Researcher: The target is a DUF192 domain-containing protein from Bacteria candidate phyla.

Target sequence: MRAAKYILLIIAVAAVWWFSSPAPPPISNSTPTLTLGGQEFLVEIADSPAEQIQGLSGRQSLCETCGMLFVFPEARVRSFWMKDMNFPLDIIFIRGGKITEVFADVPIPSGGNIRTVESTEPADQVLELNAGGAKKFGIEPGDPVELPGSESLLGR

Starting minibinder: MVTRAELEELYRTATAEEFIAWARENFPGKEIDEELVKKIEQIFESDEDGIEIPPPPNILIDYLLEGQ

Here is the predicted structure of the unmutated complex.
């Protein structure tokens, strides 16, 4: 009877160890993408307060089809600033997967003046692009925003 | 319930350490982790380099007020 209890314990430990073996989920190297007006953008996601406070500040450049998507847990009137920015931005306010407002060509700070933009409607996401991106890609209020995707199943 | 005006006044009158301690006490459901602490300290440090009071850090204030 003692041997049977140890056999069950050994099997249970081995089963745990075998299921705990190490097909860790694949580390996805794909940068999240966002589709807007039929254009795919490579976006960094800022969904923590520390990431959102940092934003693109201190960056020297951003690629033409790159952006930063700020994700918030609730819709609220949002104020965004250009503190420590090195290049101008288009700032795009989003609610419920649709663009509500586009602030184009927001300038970098000059003479101690930090430009701030404030939404007139609640927003649950904000997209920052290089200045001129909204015009170049025909991005307008009312346009749908497709959320960043993960890798789809390969070989479908 | 804490108001935006109360947070803005605290921002104008407190040190980074005082602000963080007060926020932890008054928003116990909000995580203020090491990365957020660093960002708060950086905001208050730029105030010391400036001649003028900087604008309120609206993202920080919004974070604390969300869900209230």
């Amino acid at each position: 009877m003692r041997a049977a209890k140890y056999i069950l314990l050994i099997i249970a430990v081995a089963a745990v160890w075998w299921f705990s073996s190490p097909a860790p989920p694949p580390i996805s190297n794909s940068t999240p993408t966002l589709t807007l007006g039929g254009q795919e953008f490579l976006v960094e996601i800022a969904d923590s307060p520390a990431e959102q406070i940092q934003g693109l500040s201190g960056r020297q450049s951003l690629c033409e089809t790159c952006g930063m998507l700020f994700v918030f847990p609730e819709a609220r009137v949002r104020s965004f600033w250009m503190k420590d920015m090195n290049f101008p931005l288009d700032i795009i306010f989003i609610r419920g997967g649709k663009i509500t407002e586009v602030f184009a060509d927001v300038p970098i700070p000059s003479g101690g003046n930090i430009r701030t933009v404030e939404s007139t409607e609640p927003a649950d996401q904000v997209l920052e692009l290089n200045a001129g991106g909204a015009k170049k890609f025909g991005i307008e209020p009312g346009d749908p925003v497709e959320l960043p995707g993960s890798e789809s199943l390969l070989g479908r | 319930m804490v108001t935006r005006a109360e947070l803005e006044e605290l921002y104008r009158t407190a040190t980074a350490e005082e602000f963080i301690a007060w926020a932890r006490e008054n928003f116990p459901g909000k995580e203020i982790d090491e990365e957020l602490v660093k960002k708060i300290e950086q905001i208050f440090e730029s105030d010391e380099d400036g001649i003028e009071i900087p604008p309120p850090p609206n993202i920080l204030i919004d974070y604390l007020l969300e869900g209230q």

Modeller: All structures and binding outcomes here are predictions, with no measured affinities behind them.

Researcher: The first trial is Ile59Thr in the binder. What happens?

Modeller: Predicted affinity decreases, so the starting sequence remains the working design. Ile59, in the binder's fourth helix, lies against target Gln52, Ile53 and Phe80. Threonine loses Ile53, which binder Leu60 picks up, and binder Gly67 loses a backbone hydrogen bond to target Glu74. A smaller, more polar side chain probably suits this largely greasy patch less well.

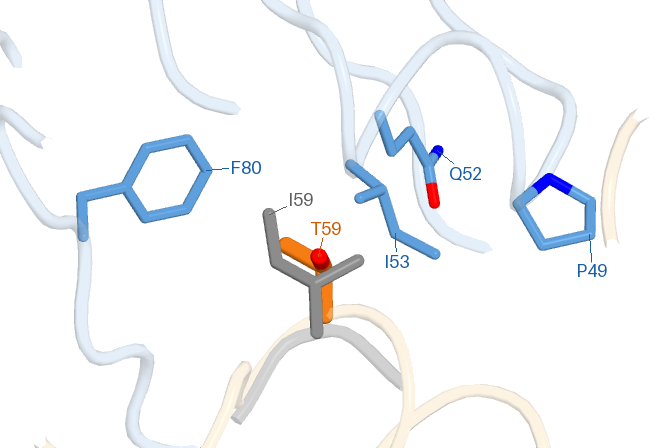
Ile59Thr beside target Gln52, Ile53 and Phe80, with the old side chain gray, the new one orange and target residues blue. Only one of the repeated predictions is pictured each time, with dashes for its possible hydrogen bonds; some don't hold up in repeat predictions, and the text doesn't count them.

Researcher: What about Leu36Phe/Tyr63Leu/Leu65Met?

Modeller: It underperforms badly in silico and is dropped. Leu36 in the third helix and Tyr63 in the fourth both rest on target Pro49, while Leu65 only grazes target Arg76. The variant cannot be placed reliably. Disturbing both partners of Pro49 may be responsible, but the swaps cannot be separated.

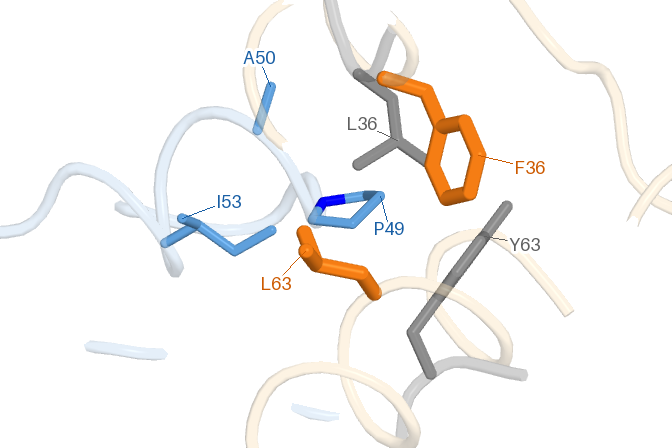
Leu36Phe and Tyr63Leu, overlaid on the earlier pose, near target Pro49, Ala50 and Ile53.

Researcher: And Tyr63Gln alone?

Modeller: It scores far below the working design, with no dependable binding position. Aromatic rings stack well against proline, so I infer that a flexible, polar glutamine cannot replace tyrosine's flat face on target Pro49.

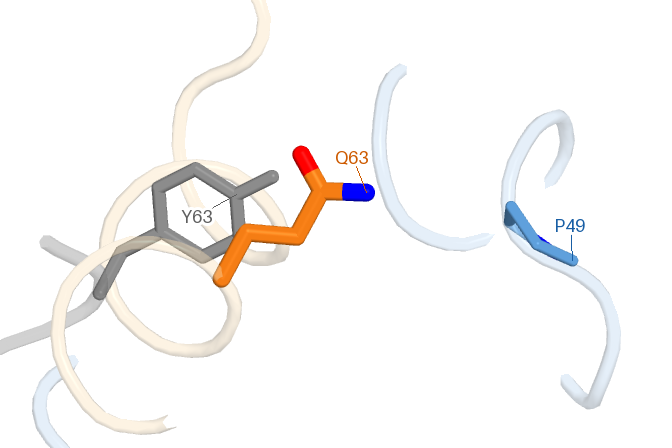
Tyr63Gln beside target Pro49.

Researcher: How does Ile59Leu/Asp62Asn/Tyr63Trp fare?

Modeller: The modelled interface improves, and this becomes the working design. All the swaps lie in the fourth helix. Leu59 keeps target Gln52 but leaves Ile53 and Phe80. Asn62 still meets target Arg76 but lacks aspartate's salt bridge to Arg78. Trp63 keeps an aromatic ring on target Pro49.

The pose also shifts. Binder Glu35 and Leu36 reach target Ala50, and binder Glu48 reaches target Trp81, while binder Asn58 leaves target Ser79 and binder Glu66 loses its own salt bridge to Arg78. The new fit may outweigh those losses, though no single swap can take the credit.

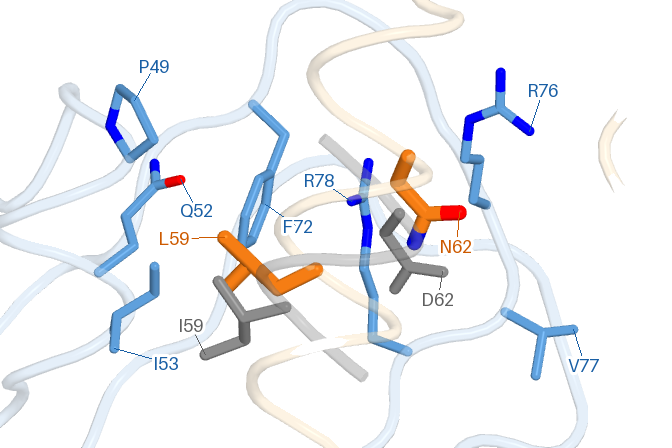
Ile59Leu and Asp62Asn near target Gln52, Ile53, Phe72, Arg76 and Arg78.

Researcher: What does Pro57Leu do?

Modeller: Predicted affinity increases, and the swap joins the working design. Neither residue at this fourth-helix position touches the target consistently. Elsewhere, binder Glu48 gains target Ile114 and binder Leu59 gains target Phe72, while binder Glu66 loses contact with target Glu74. The effect seems indirect: replacing a rigid proline may let the helix settle differently.

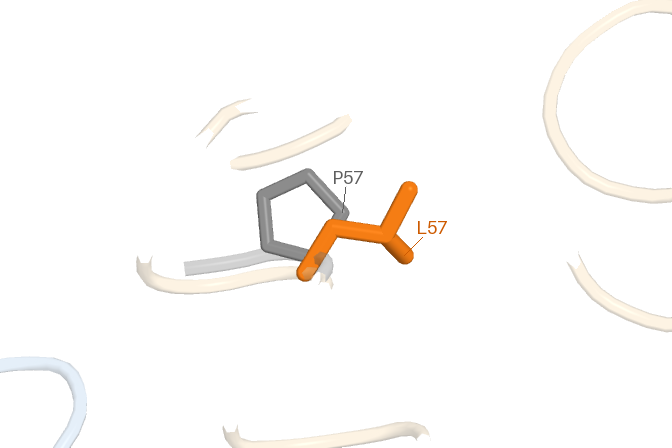
Pro57Leu, with no target residue close enough to be drawn.

Researcher: Suppose we go back with Trp63Tyr?

Modeller: The predicted outcome is about level, so Trp63 stays. Tyrosine also covers target Pro49; binder Leu59 gains target Ile53, and binder Glu35 loses target Ala50. Either ring appears adequate, which suggests tryptophan was not the main source of the earlier gain.

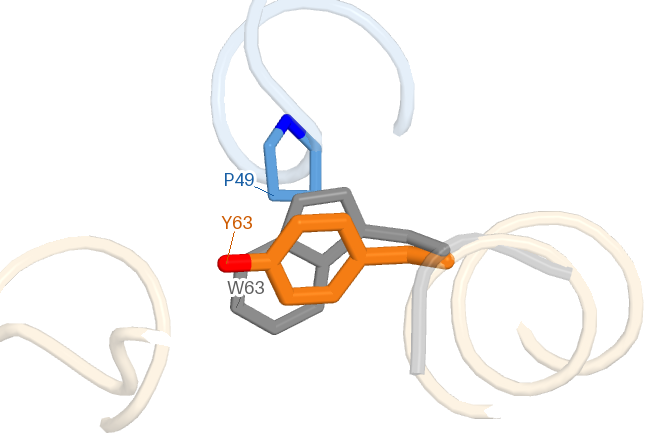
Trp63Tyr beside target Pro49.

Researcher: Next is Glu48Lys/Ile51Phe/Pro56Gly.

Modeller: The modelled interface deteriorates, so these are set aside. Loop residue Glu48 lies against target Trp81, Lys83 and Ile114 and forms a salt bridge with Lys83. Ile51, in the same loop, touches Trp81, and Pro56 in the fourth helix touches both Trp81 and target Ile53. Afterwards, Lys48 and Phe51 have no lasting contacts and Gly56 only skims Ile53. Charge repulsion and lost cover around Trp81 could both contribute.

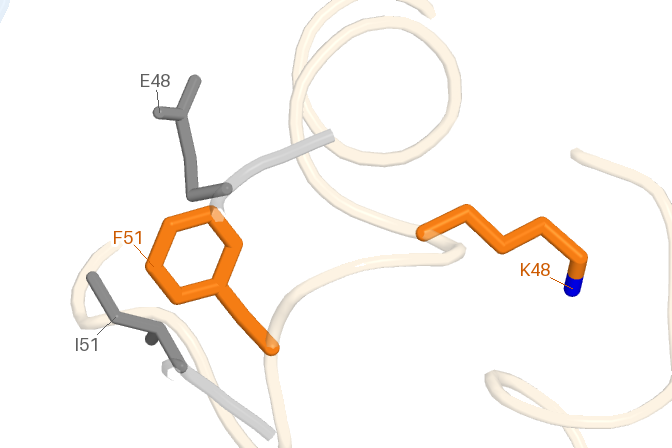
Glu48Lys and Ile51Phe, with the old binder overlaid on the new pose and no target residue near enough to draw.

Researcher: What about Trp63Ile?

Modeller: It is predicted to destabilize the complex severely. The ring on target Pro49 is gone, and the binder's placement becomes uncertain. Isoleucine is hydrophobic but branched rather than flat, so greasiness alone seems insufficient. Together with the glutamine and tyrosine results, this points to a need for an aromatic side chain.

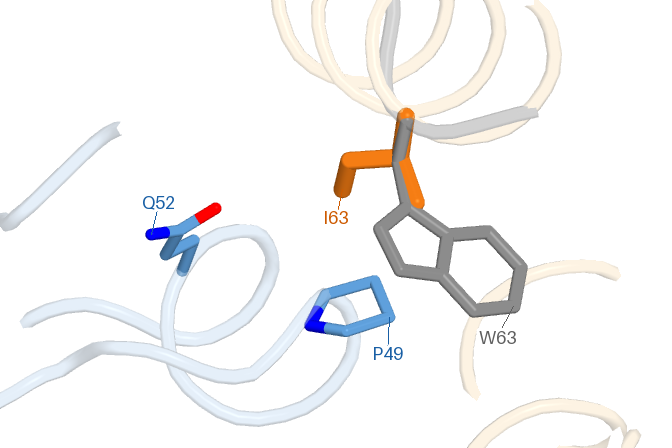
Trp63Ile, overlaid on the earlier pose, near target Pro49 and Gln52.

Researcher: And Glu35Pro?

Modeller: Predicted affinity is essentially unchanged, and the swap is not adopted. Glu35, in the third helix, rests against target Ala50, which proline only brushes. That contact apparently contributes little.

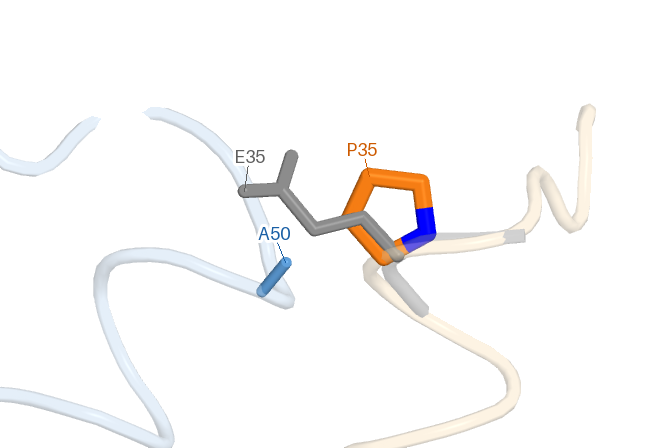
Glu35Pro beside target Ala50.

Researcher: How does Arg4Gly compare?

Modeller: It scores on a par with the working design, which keeps Arg4. This first-helix arginine sits near target Arg76, and glycine makes no persistent contact. Removing a like charge might be expected to help, but any repulsion here seems too weak to matter.

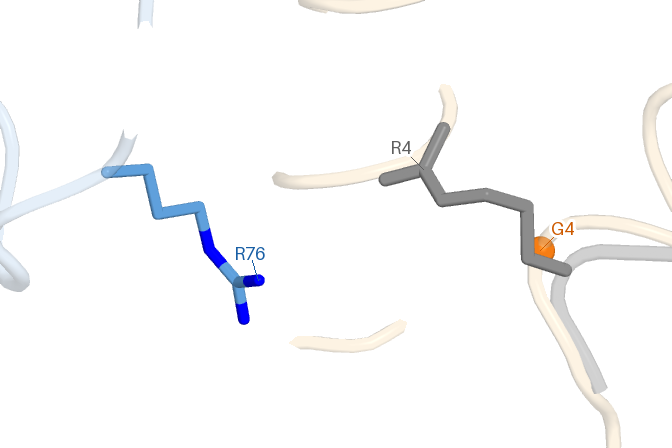
Arg4Gly near target Arg76.

Researcher: What happens with Pro55Phe?

Modeller: The modelled interface deteriorates sharply. Pro55, at the start of the fourth helix, nestles against the target strand carrying Ser79, Phe80 and Trp81. Phenylalanine touches the same residues, but binder Ile43 loses target Ile53 and binder Glu48 loses packing with target Lys83 and Ile114. Binder Leu59 does gain Ile53. Proline's compact shape and fixed backbone probably let the neighbouring segments seat properly.

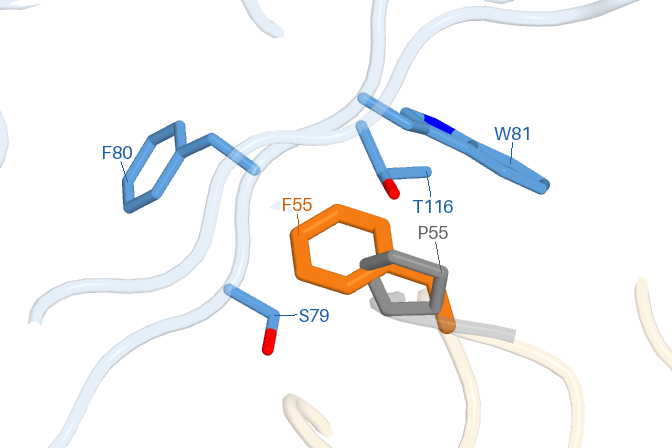
Pro55Phe against target Ser79, Phe80 and Trp81.

Researcher: And Glu48Asp?

Modeller: It performs about equally in silico, so Glu48 stays. The shorter aspartate gives up packing with target Lys83 and Ile114, yet keeps target Trp81 and the salt bridge to Lys83. The negative charge may matter more than the reach.

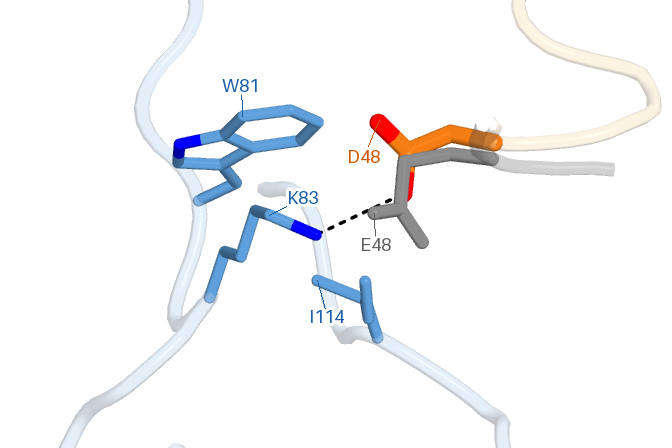
Glu48Asp near target Trp81, Lys83 and Ile114.

Researcher: What does Pro54Tyr give?

Modeller: Predicted affinity decreases steeply. Pro54 lies in the loop just before the fourth helix, against target Trp81. Tyrosine retains that contact, but binder Glu35, Ile43 and Glu48 lose target Ala50, Ile53 and Trp81 respectively, although binder Leu59 gains Ile53. As at position 55, a bulky ring in place of proline seems to unsettle the surrounding fit.

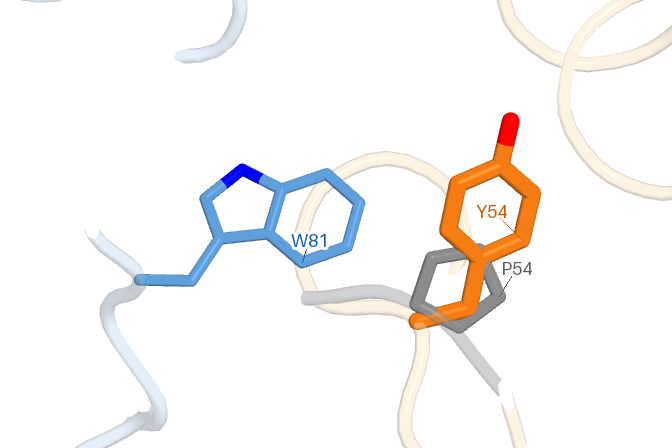
Pro54Tyr beside target Trp81.

Researcher: Now Arg4Glu/Pro55Gln/Glu66Tyr.

Modeller: This underperforms by a wide margin in silico, and no trustworthy arrangement emerges. It reverses the charge near target Arg76, removes the proline against target Ser79, Phe80 and Trp81, and replaces the tail residue touching target Pro73. Given Pro55Phe, I suspect the lost proline, though this trial does not isolate it.

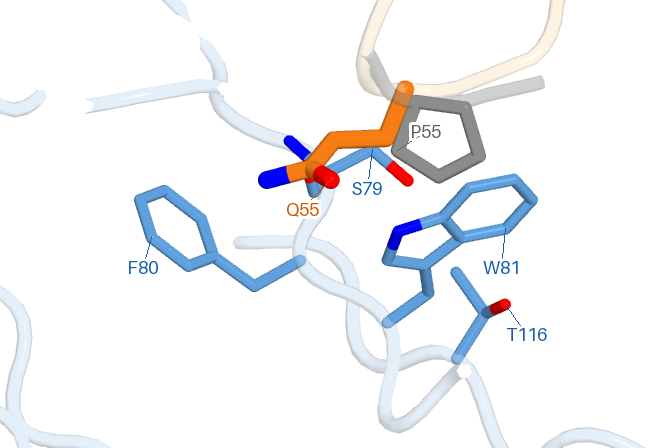
Pro55Gln near target Ser79, Phe80 and Trp81.

Researcher: How about Arg4Gln/Ser46Val/Leu59Pro?

Modeller: The combination is predicted to destabilize the complex greatly, leaving its geometry unresolved. Arg4 appears dispensable, and loop residue Ser46 hardly reaches target Lys83. Leu59, however, sits against target Gln52 and Phe72. Proline within a helix removes a backbone hydrogen bond and can kink it, making that swap the likeliest cause.

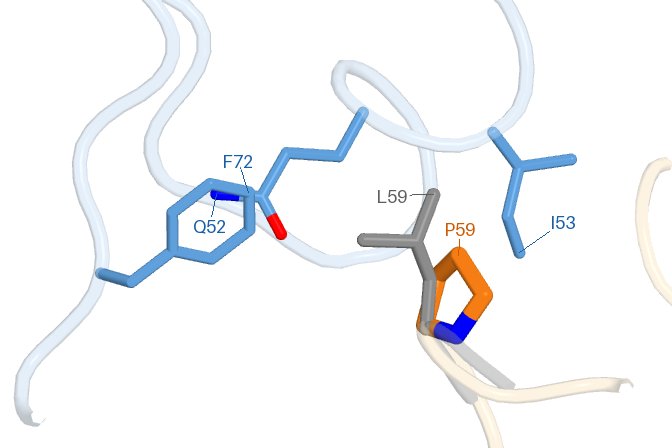
Leu59Pro, overlaid on the earlier pose, near target Gln52, Ile53 and Phe72.

Researcher: And Leu36Ala/Glu48Val/Leu59Met?

Modeller: It scores far below the working design. Leu36 covers target Pro49 and Ala50, whereas alanine scarcely reaches Ala50. Val48 keeps the packing with target Trp81, Lys83 and Ile114 but cannot form the salt bridge. Met59 keeps target Gln52 and trades Phe72 for Phe80, and binder Asn62 loses target Arg76. Lost bulk at 36 and lost charge at 48 are both plausible causes.

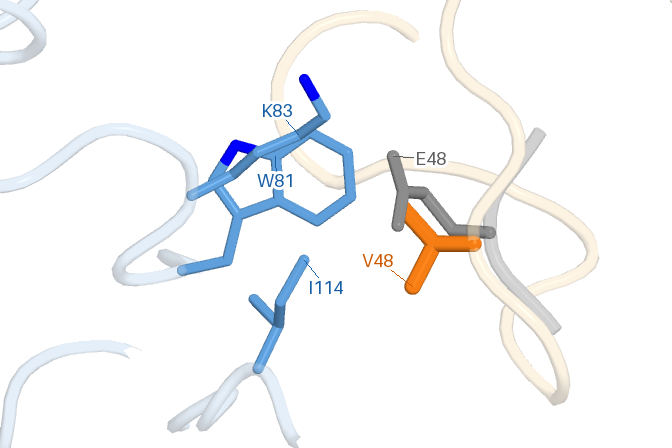
Glu48Val near target Trp81, Lys83 and Ile114.

Researcher: What about Ile43Leu/Pro55Val/Leu60Glu?

Modeller: Predicted affinity decreases drastically, and the binder finds no convincing placement. Ile43, in the third helix, normally meets target Ile53, which Leu60 lightly touches from the fourth. Valine removes the proline beside target Trp81, and glutamate brings charge to a nonpolar spot. Either could hurt, and the share of each swap is unknown.

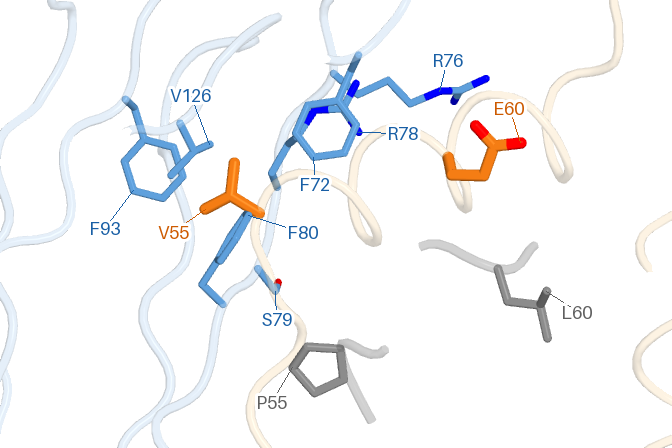
Pro55Val and Leu60Glu, overlaid on the earlier pose, near target Phe72, Arg78, Ser79 and Phe80.

Researcher: Which design is best overall?

Modeller: The one carrying Pro57Leu/Ile59Leu/Asp62Asn/Tyr63Trp. It far outperforms the start in silico, and its interface is predicted with confidence.

Final sequence: MVTRAELEELYRTATAEEFIAWARENFPGKEIDEELVKKIEQIFESDEDGIEIPPPLNLLINWLLEGQ

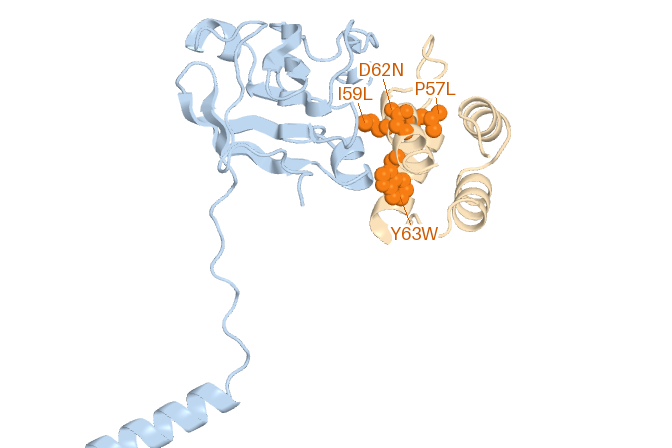
The final complex, with the target pale blue, the binder pale orange and side chains that differ from the start as orange spheres.

Researcher: What does this target want from a binder?

Modeller: The predictions favor close cover of the target helix from Pro49 to Gln54 and the strand around Trp81. At the helix, they favor an aromatic ring at binder position 63 on Pro49, and a sizeable nonpolar residue such as Leu59 by Gln52 and Phe72. Binder Leu36, Ile43 and Lys39, which hydrogen-bonds to target Gln54, complete that face, though none is tested alone.

At target Trp81, they favor compact prolines at binder positions 54 and 55, supported by Ile51 and Pro56, and probably an acidic residue at 48 to pair with target Lys83. Just off the interface, leucine is preferred to proline at binder position 57, while positions 4 and 35 tolerate the single swaps tried. Salt bridges to target Arg78 appear optional.

The predictions argue against a nonaromatic residue at 63, bulky rings at 54 or 55, threonine at 59 and, less certainly, proline at 59 or loss of the negative charge at 48.